# Fitting a nanobody to a helix of an HxlR-type protein

A helix offers a binder a curved surface on which greasy, polar and charged groups sit side by side. Covering the greasy groups releases water, but burying a polar group costs energy unless it finds a new partner. Here a nanobody faces that problem at a helix and adjoining loop of the HTH hxlR-type domain-containing protein from Cupriavidus lacunae. All structures and binding changes described are a computational model's predictions, not experimental observations.

Target sequence: MENHSSPHAPDVRLAASSRHAIVRATLVLGERWSILIVREAFNGSTRFDEFARSLGIAPNILSARLKSLVARGVLTRKCITCGCRPAYLLTDRGRALQPTLAALESWADIWLPMDQGAAAPSCTELKAPNDHV

Starting nanobody: QVQLVESGGRLVQTGGSLRLSCAASGDTSSISLMGWFRQAPGKEREFVAAILVEFGITYYADSVAGRFTISRDNAKNTVALQMNSLKPEDTAIYYCAASPRGTYLADADYWGQGTQVTVSS

Predicted structure:
């Protein structure tokens, strides 16, 4: 057997993958909660408790994902009122994801029957209180 | 309420071309996807093509990819299905469907009455 398991081949593919646009996009959207948080922001959620209630996500996970989305410029964290209950608002970069999410959802609406066991159970299967997209 | 009206179905020869049209009227502002399904005698209805209305992204079943083209005219809320290189197995009733966001298109609430396409050998 001479299977050339050279680090060269995996290293080259990994480096090329890091430069591909889809790989860069996965840093924002490659984690399920991140996509769902962005979708909830398009539905009008801005407060931590709104995201937590709509998604049924553990608070420590939600906090980490919101921090990541802010760091990547998809959301911005603002203290809107005295007492500092921060709001997480879509930036221009975040709003530019609207057609991307629409394409992902339309693909699912065509190819994935409703009973395929999509996202985690509970509140992620339906739009929360508002669907404004 | 949305009403869908298909037109353009007829008899054509193998290798021929045909253009179907579907006009949507009524409260069309909620429509996200429009598309075509077909049902041959004795078979279940199957997906043919769809378009995401707002962004123009198109989807095709493998059996028609490269031969059929779906397009839209936003000003008229009309989608068209250009069918080239027709084969006898394309013979079916073609139905227009429309759905809002988040609805599986095959289970949509809005369907046209269908238009017959017959491809003779």

Residues are numbered sequentially along each chain, not by an antibody scheme. Changes always refer to the binder, and each mutant is compared with the template, the best design up to that point.

## T103R

Relative to the template, T103R in CDR3 is predicted to leave complex formation essentially unaffected. Threonine only grazes target D109, and so does arginine. A positive side chain near an aspartate might suggest a salt bridge, but none appears, and the template keeps its threonine.

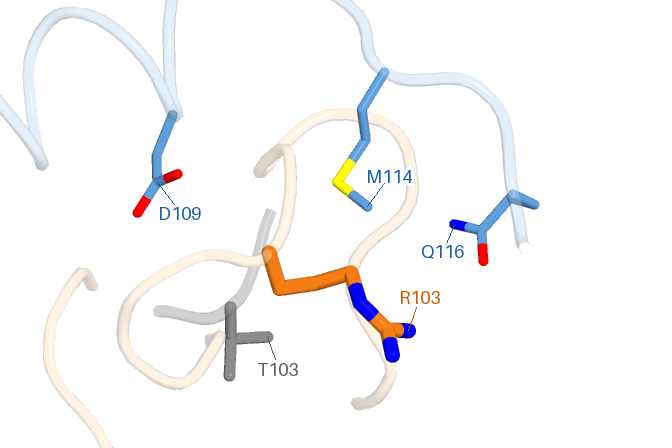
T103R near target D109, M114 and Q116, with the old side chain gray, the new one orange and target residues blue. Only one of the repeated predictions is pictured each time, with dashes for its possible hydrogen bonds; only those that persist from model to model count as bonds in the text.

## L105R

Should L105R be adopted, the target is expected to be held far more weakly. This CDR3 leucine makes a backbone-to-backbone hydrogen bond with target D109. Arginine has the same backbone, yet the mutant cannot be placed reliably on the target. Perhaps a long, charged side chain unsettles this part of the loop. Leucine stays.

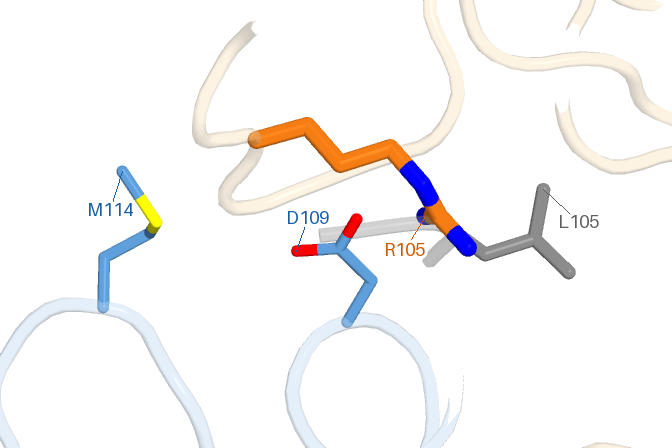
L105R laid onto the earlier design's pose, beside target D109 and M114.

## F55W + G102P

As long as F55W + G102P is included, the binder is predicted to fall far short of the template. F55 in CDR2 rests against target P99 and A102, while the backbone of G102 in CDR3 hydrogen-bonds to target D109. The mutant has no trustworthy binding geometry. Proline lacks an amide hydrogen and restricts the backbone, and tryptophan adds bulk, so either could be responsible. Both are dropped.

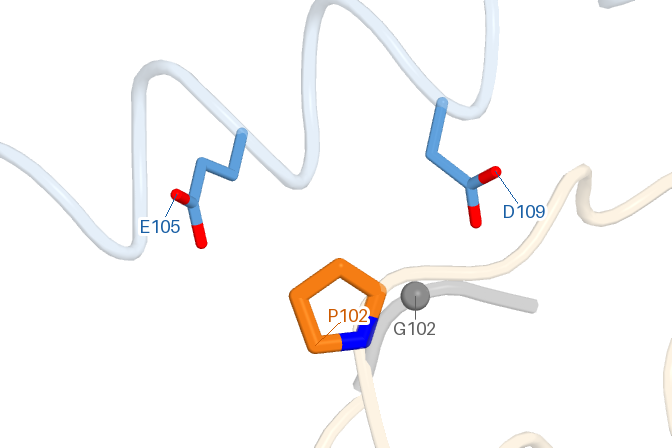
G102P beside target E105 and D109.

## Y104F

Under Y104F, the predicted affinity hardly moves. Both rings at this CDR3 position lie against target D109, I110, L112, P113 and M114, where the helix runs into the loop. The hydroxyl therefore seems dispensable, but removing it gains nothing and the template retains tyrosine.

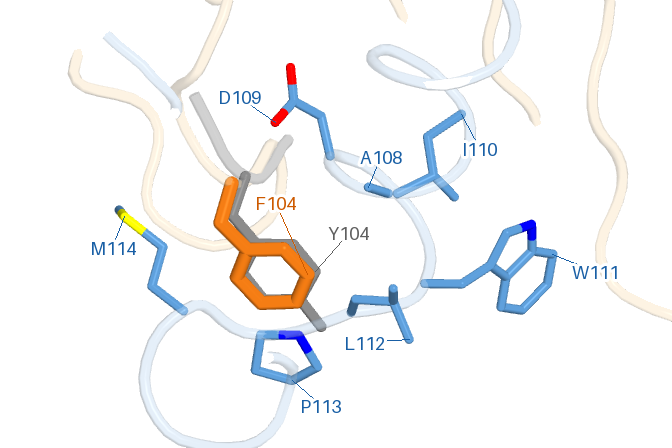
Y104F against the target stretch from A108 to M114.

## L52N

What L52N produces, according to the model, is tighter binding. Leucine in CDR2 touches target A102 and S106, whereas asparagine hydrogen-bonds to S106. Meanwhile binder Y59 loses its own hydrogen bond to that serine, and binder Y104 loses contact with target M114. A small amide plausibly suits the serine hydroxyl better than a hydrocarbon does. This mutant becomes the template.

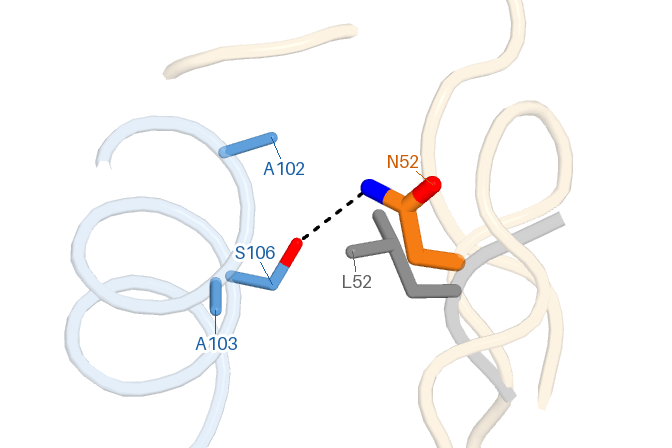
L52N with target A102, A103 and S106.

## Y104H

The Y104H mutation compromises predicted affinity. In the template, this tyrosine covers target I110, L112 and P113. Histidine touches D109 and P113 and hydrogen-bonds to the backbone of I110, but gives up the nonpolar contacts with I110 and L112. The new bond apparently cannot repay the loss of a larger, greasier ring, so tyrosine remains.

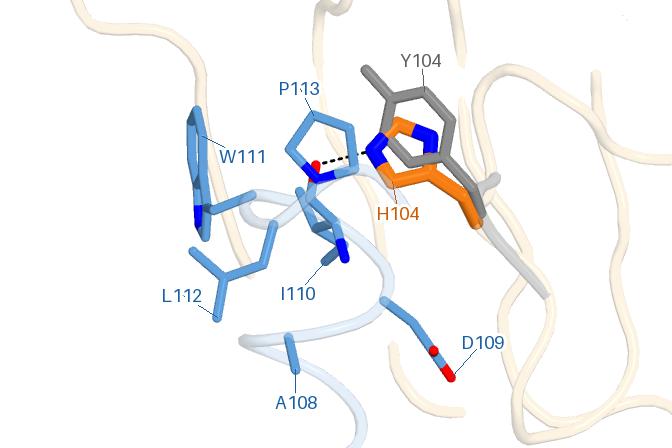
Y104H with the old binder laid onto the new pose, beside target A108 through P113.

## G102A + T103D

Relative to the template, G102A + T103D is predicted to strongly disfavor complex formation. Binder G102 supplies a backbone hydrogen bond to target D109, which binder T103 just brushes. The mutant yields no dependable pose. An aspartate could be repelled by D109, or alanine could alter the CDR3 turn, and the pair cannot distinguish these explanations. Neither change is kept.

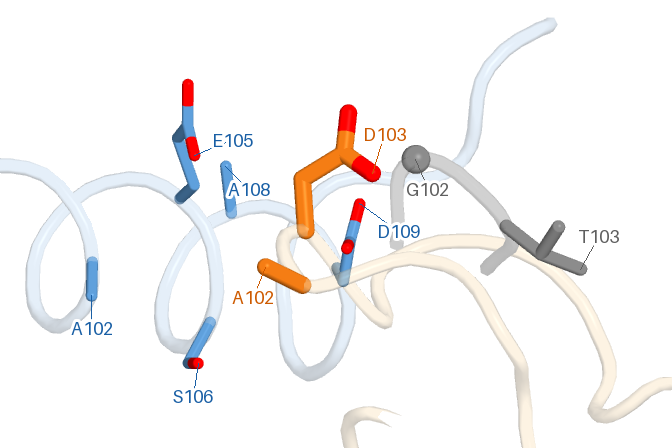
G102A + T103D laid onto the earlier design's pose, near target E105, S106 and D109.

## N52W + Y104K

Should N52W + Y104K be adopted, the model expects a much weaker hold on the target. The pair replaces the amide bonded to target S106 with a bulky indole, and the ring over target I110, L112 and P113 with a charged chain. No convincing complex emerges. Crowding and the loss of ring contacts are both plausible causes, and the template stands.

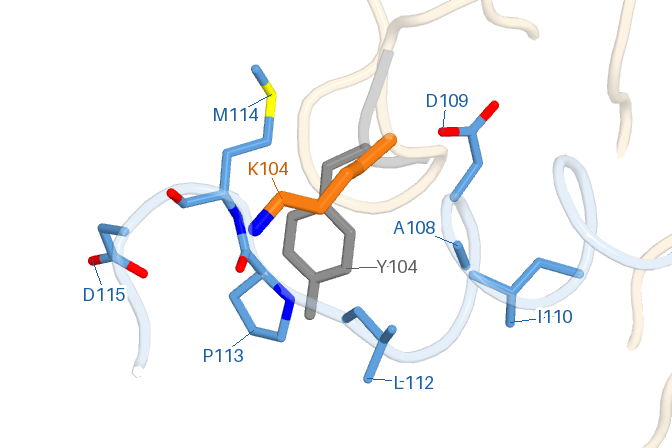
Y104K laid onto the earlier design's pose, near target I110, L112, P113 and D115.

## Y59F

With Y59F included, the binder is predicted to outbind the template. This CDR2 tyrosine hydrogen-bonds to the backbone of target A103 and lies against S106, W107 and I110. Phenylalanine loses the bond but keeps the ring contacts. The hydroxyl, no longer paired with S106 since L52N, may cost more to strip of water than its remaining bond returns. Y59F joins L52N in the template.

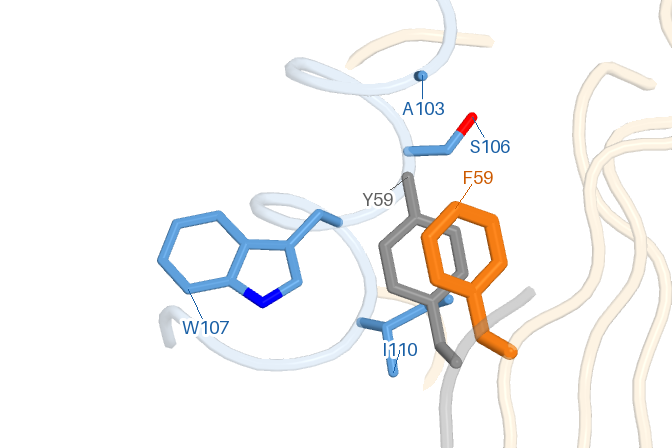
Y59F with target A103, S106, W107 and I110.

## F55Y

Under F55Y, computed affinity stays about level. Both CDR2 rings contact target Q98, P99 and A102, and tyrosine adds a hydrogen bond to Q98. At this end of the site, the bond probably just replaces one that water would supply. The template keeps phenylalanine.

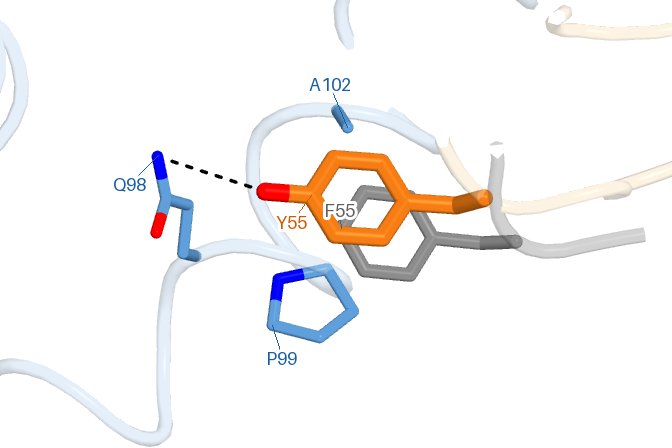
F55Y beside target Q98, P99 and A102.

## F59Q

What F59Q produces is weaker predicted binding. Glutamine still touches target W107 and I110 and gains a hydrogen bond to W111, but loses the ring's contact with S106. Taken with the tyrosine comparison, this suggests that the pocket values a nonpolar ring above a polar bond. F59 is retained.

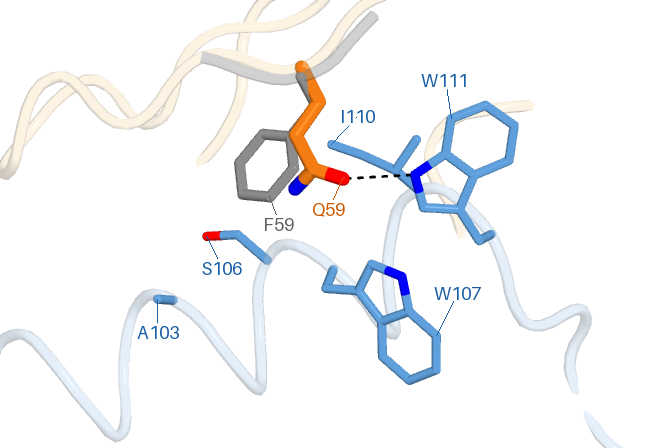
F59Q among target A103, S106, W107, I110 and W111.

## R101K

The R101K mutation spares predicted affinity without improving it. Either residue at this CDR3 position forms a salt bridge with target E105 while sitting near the like charge of target R39. Because attraction and repulsion both persist, the shape of the positive group seems to matter little. Arginine stays.

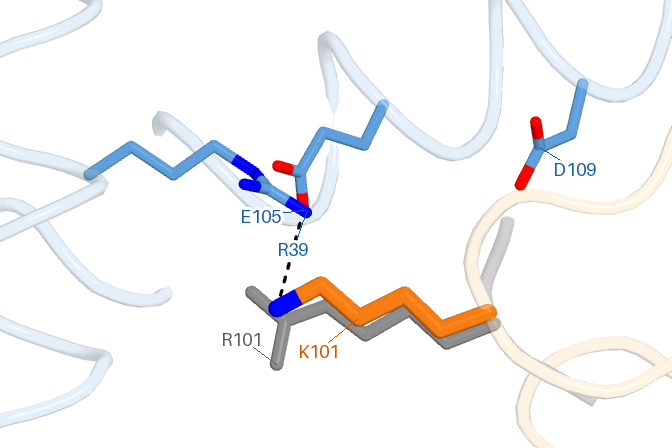
R101K with target R39, E105 and D109.

## L33Y + G102N

Relative to the template, L33Y + G102N seems to leave modelled complex formation about the same. In CDR1, tyrosine preserves leucine's contacts with target S106 and I110, and also touches and hydrogen-bonds to D109. In CDR3, N102 keeps glycine's backbone bond to D109.

Elsewhere, binder I57 reaches target A102, binder T103 gains a backbone bond to D109, and binder L105 meets I110. These extra contacts do not explain the flat result, and the pair is not carried forward.

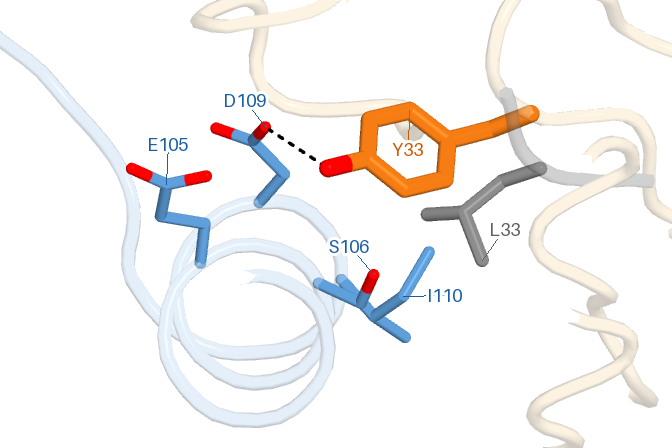
L33Y near target E105, S106, D109 and I110.

## G102N + L105F

Should G102N + L105F be adopted, the target is predicted to be held more tightly. Both CDR3 positions keep their backbone hydrogen bonds to target D109, and phenylalanine adds a contact with target I110 that the template's leucine lacks. Covering more of that isoleucine is a reasonable explanation, but neither change is tested alone, so the credit belongs to the pair. Both enter the template.

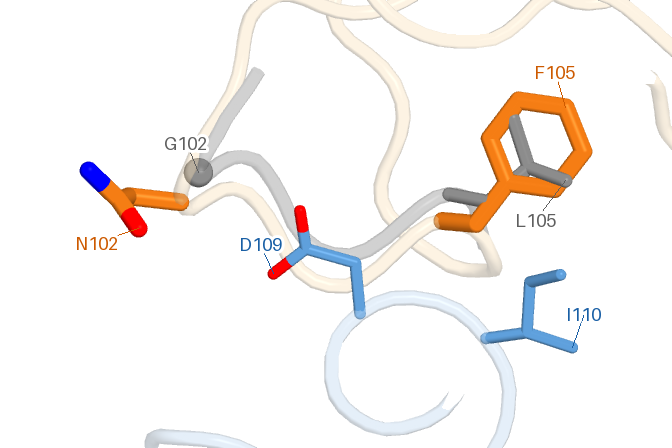
G102N + L105F beside target D109 and I110.

## I57E

As long as I57E is included, the binder is expected to underperform the template. Both side chains at this CDR2 position lean on target A103, so the contact itself does not explain the loss. An alanine methyl offers a carboxylate no partner, which probably leaves the cost of shedding water unpaid. Isoleucine remains.

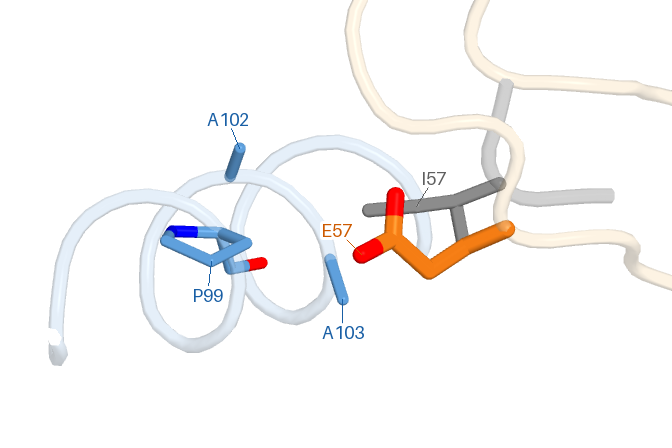
I57E near target P99, A102 and A103.

## Y104E + F105W

Under Y104E + F105W, predicted affinity moves downward. Binder Y104 contacts target L112 and P113, whereas glutamate leaves L112, touches P113 and M114, and hydrogen-bonds to the M114 backbone. Binder W105 preserves phenylalanine's backbone bond to D109 and its contact with I110. Losing the ring at 104 would fit the histidine result, although tryptophan may also contribute. The pair is set aside.

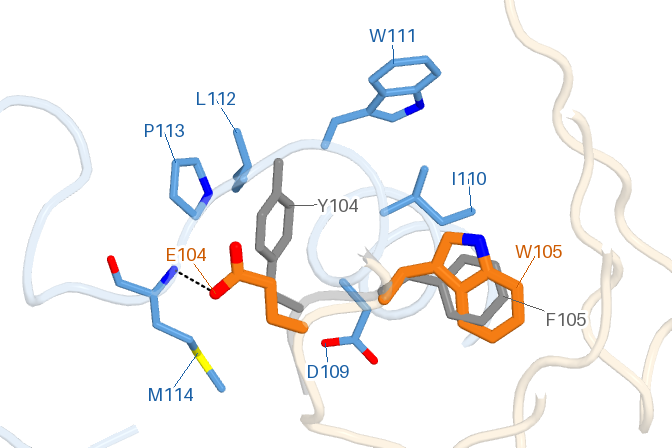
Y104E + F105W along target D109 through M114.

## The resulting design

The best design carries L52N + Y59F + G102N + L105F. It is predicted to bind far better than the starting nanobody, with moderate confidence in the modelled interface.

Final sequence: QVQLVESGGRLVQTGGSLRLSCAASGDTSSISLMGWFRQAPGKEREFVAAINVEFGITFYADSVAGRFTISRDNAKNTVALQMNSLKPEDTAIYYCAASPRNTYFADADYWGQGTQVTVSS

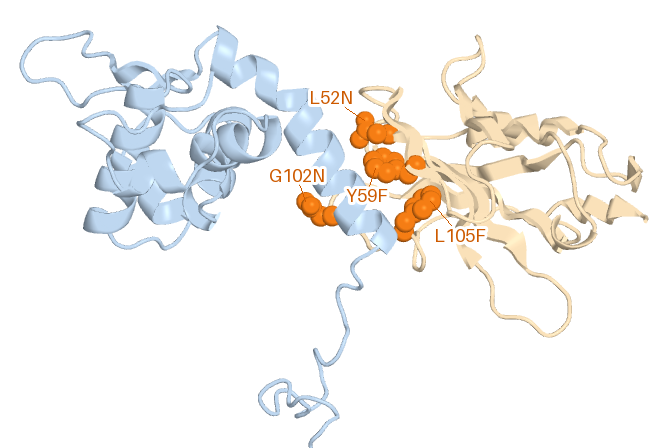
The whole final complex, with the target pale blue, the binder pale orange and side chains that differ from the start shown as orange spheres.

## What this target wants from a binder

The predictions favor a nonpolar cover around target I110, supplied by binder L33, framework F47, A50, F59 and F105. Position 59, which also meets target W107, does best with phenylalanine among the residues tried. Farther along the helix, binder 55 accepts phenylalanine or tyrosine over target P99 and A102, and binder 57 prefers isoleucine to an acid against A103. At the loop, either phenylalanine or tyrosine suits binder 104 over target L112 and P113.

Polar contacts are concentrated at target S106, which favors a small amide at binder 52, and target D109, which bonds to the backbone of binder 102, 103 and 105. Asparagine at 102 and phenylalanine at 105 are favored as a pair. Binder 101 takes arginine or lysine, although in the final model it lies near target R39 without its earlier salt bridge to E105.

The predictions argue against glutamate at binder 57, glutamine at 59, histidine at 104 and arginine at 105. F55W + G102P, G102A + T103D, N52W + Y104K and Y104E + F105W are disfavored as combinations, with individual blame unresolved. Above all, they discourage giving up a ring's nonpolar contacts merely to gain a hydrogen bond.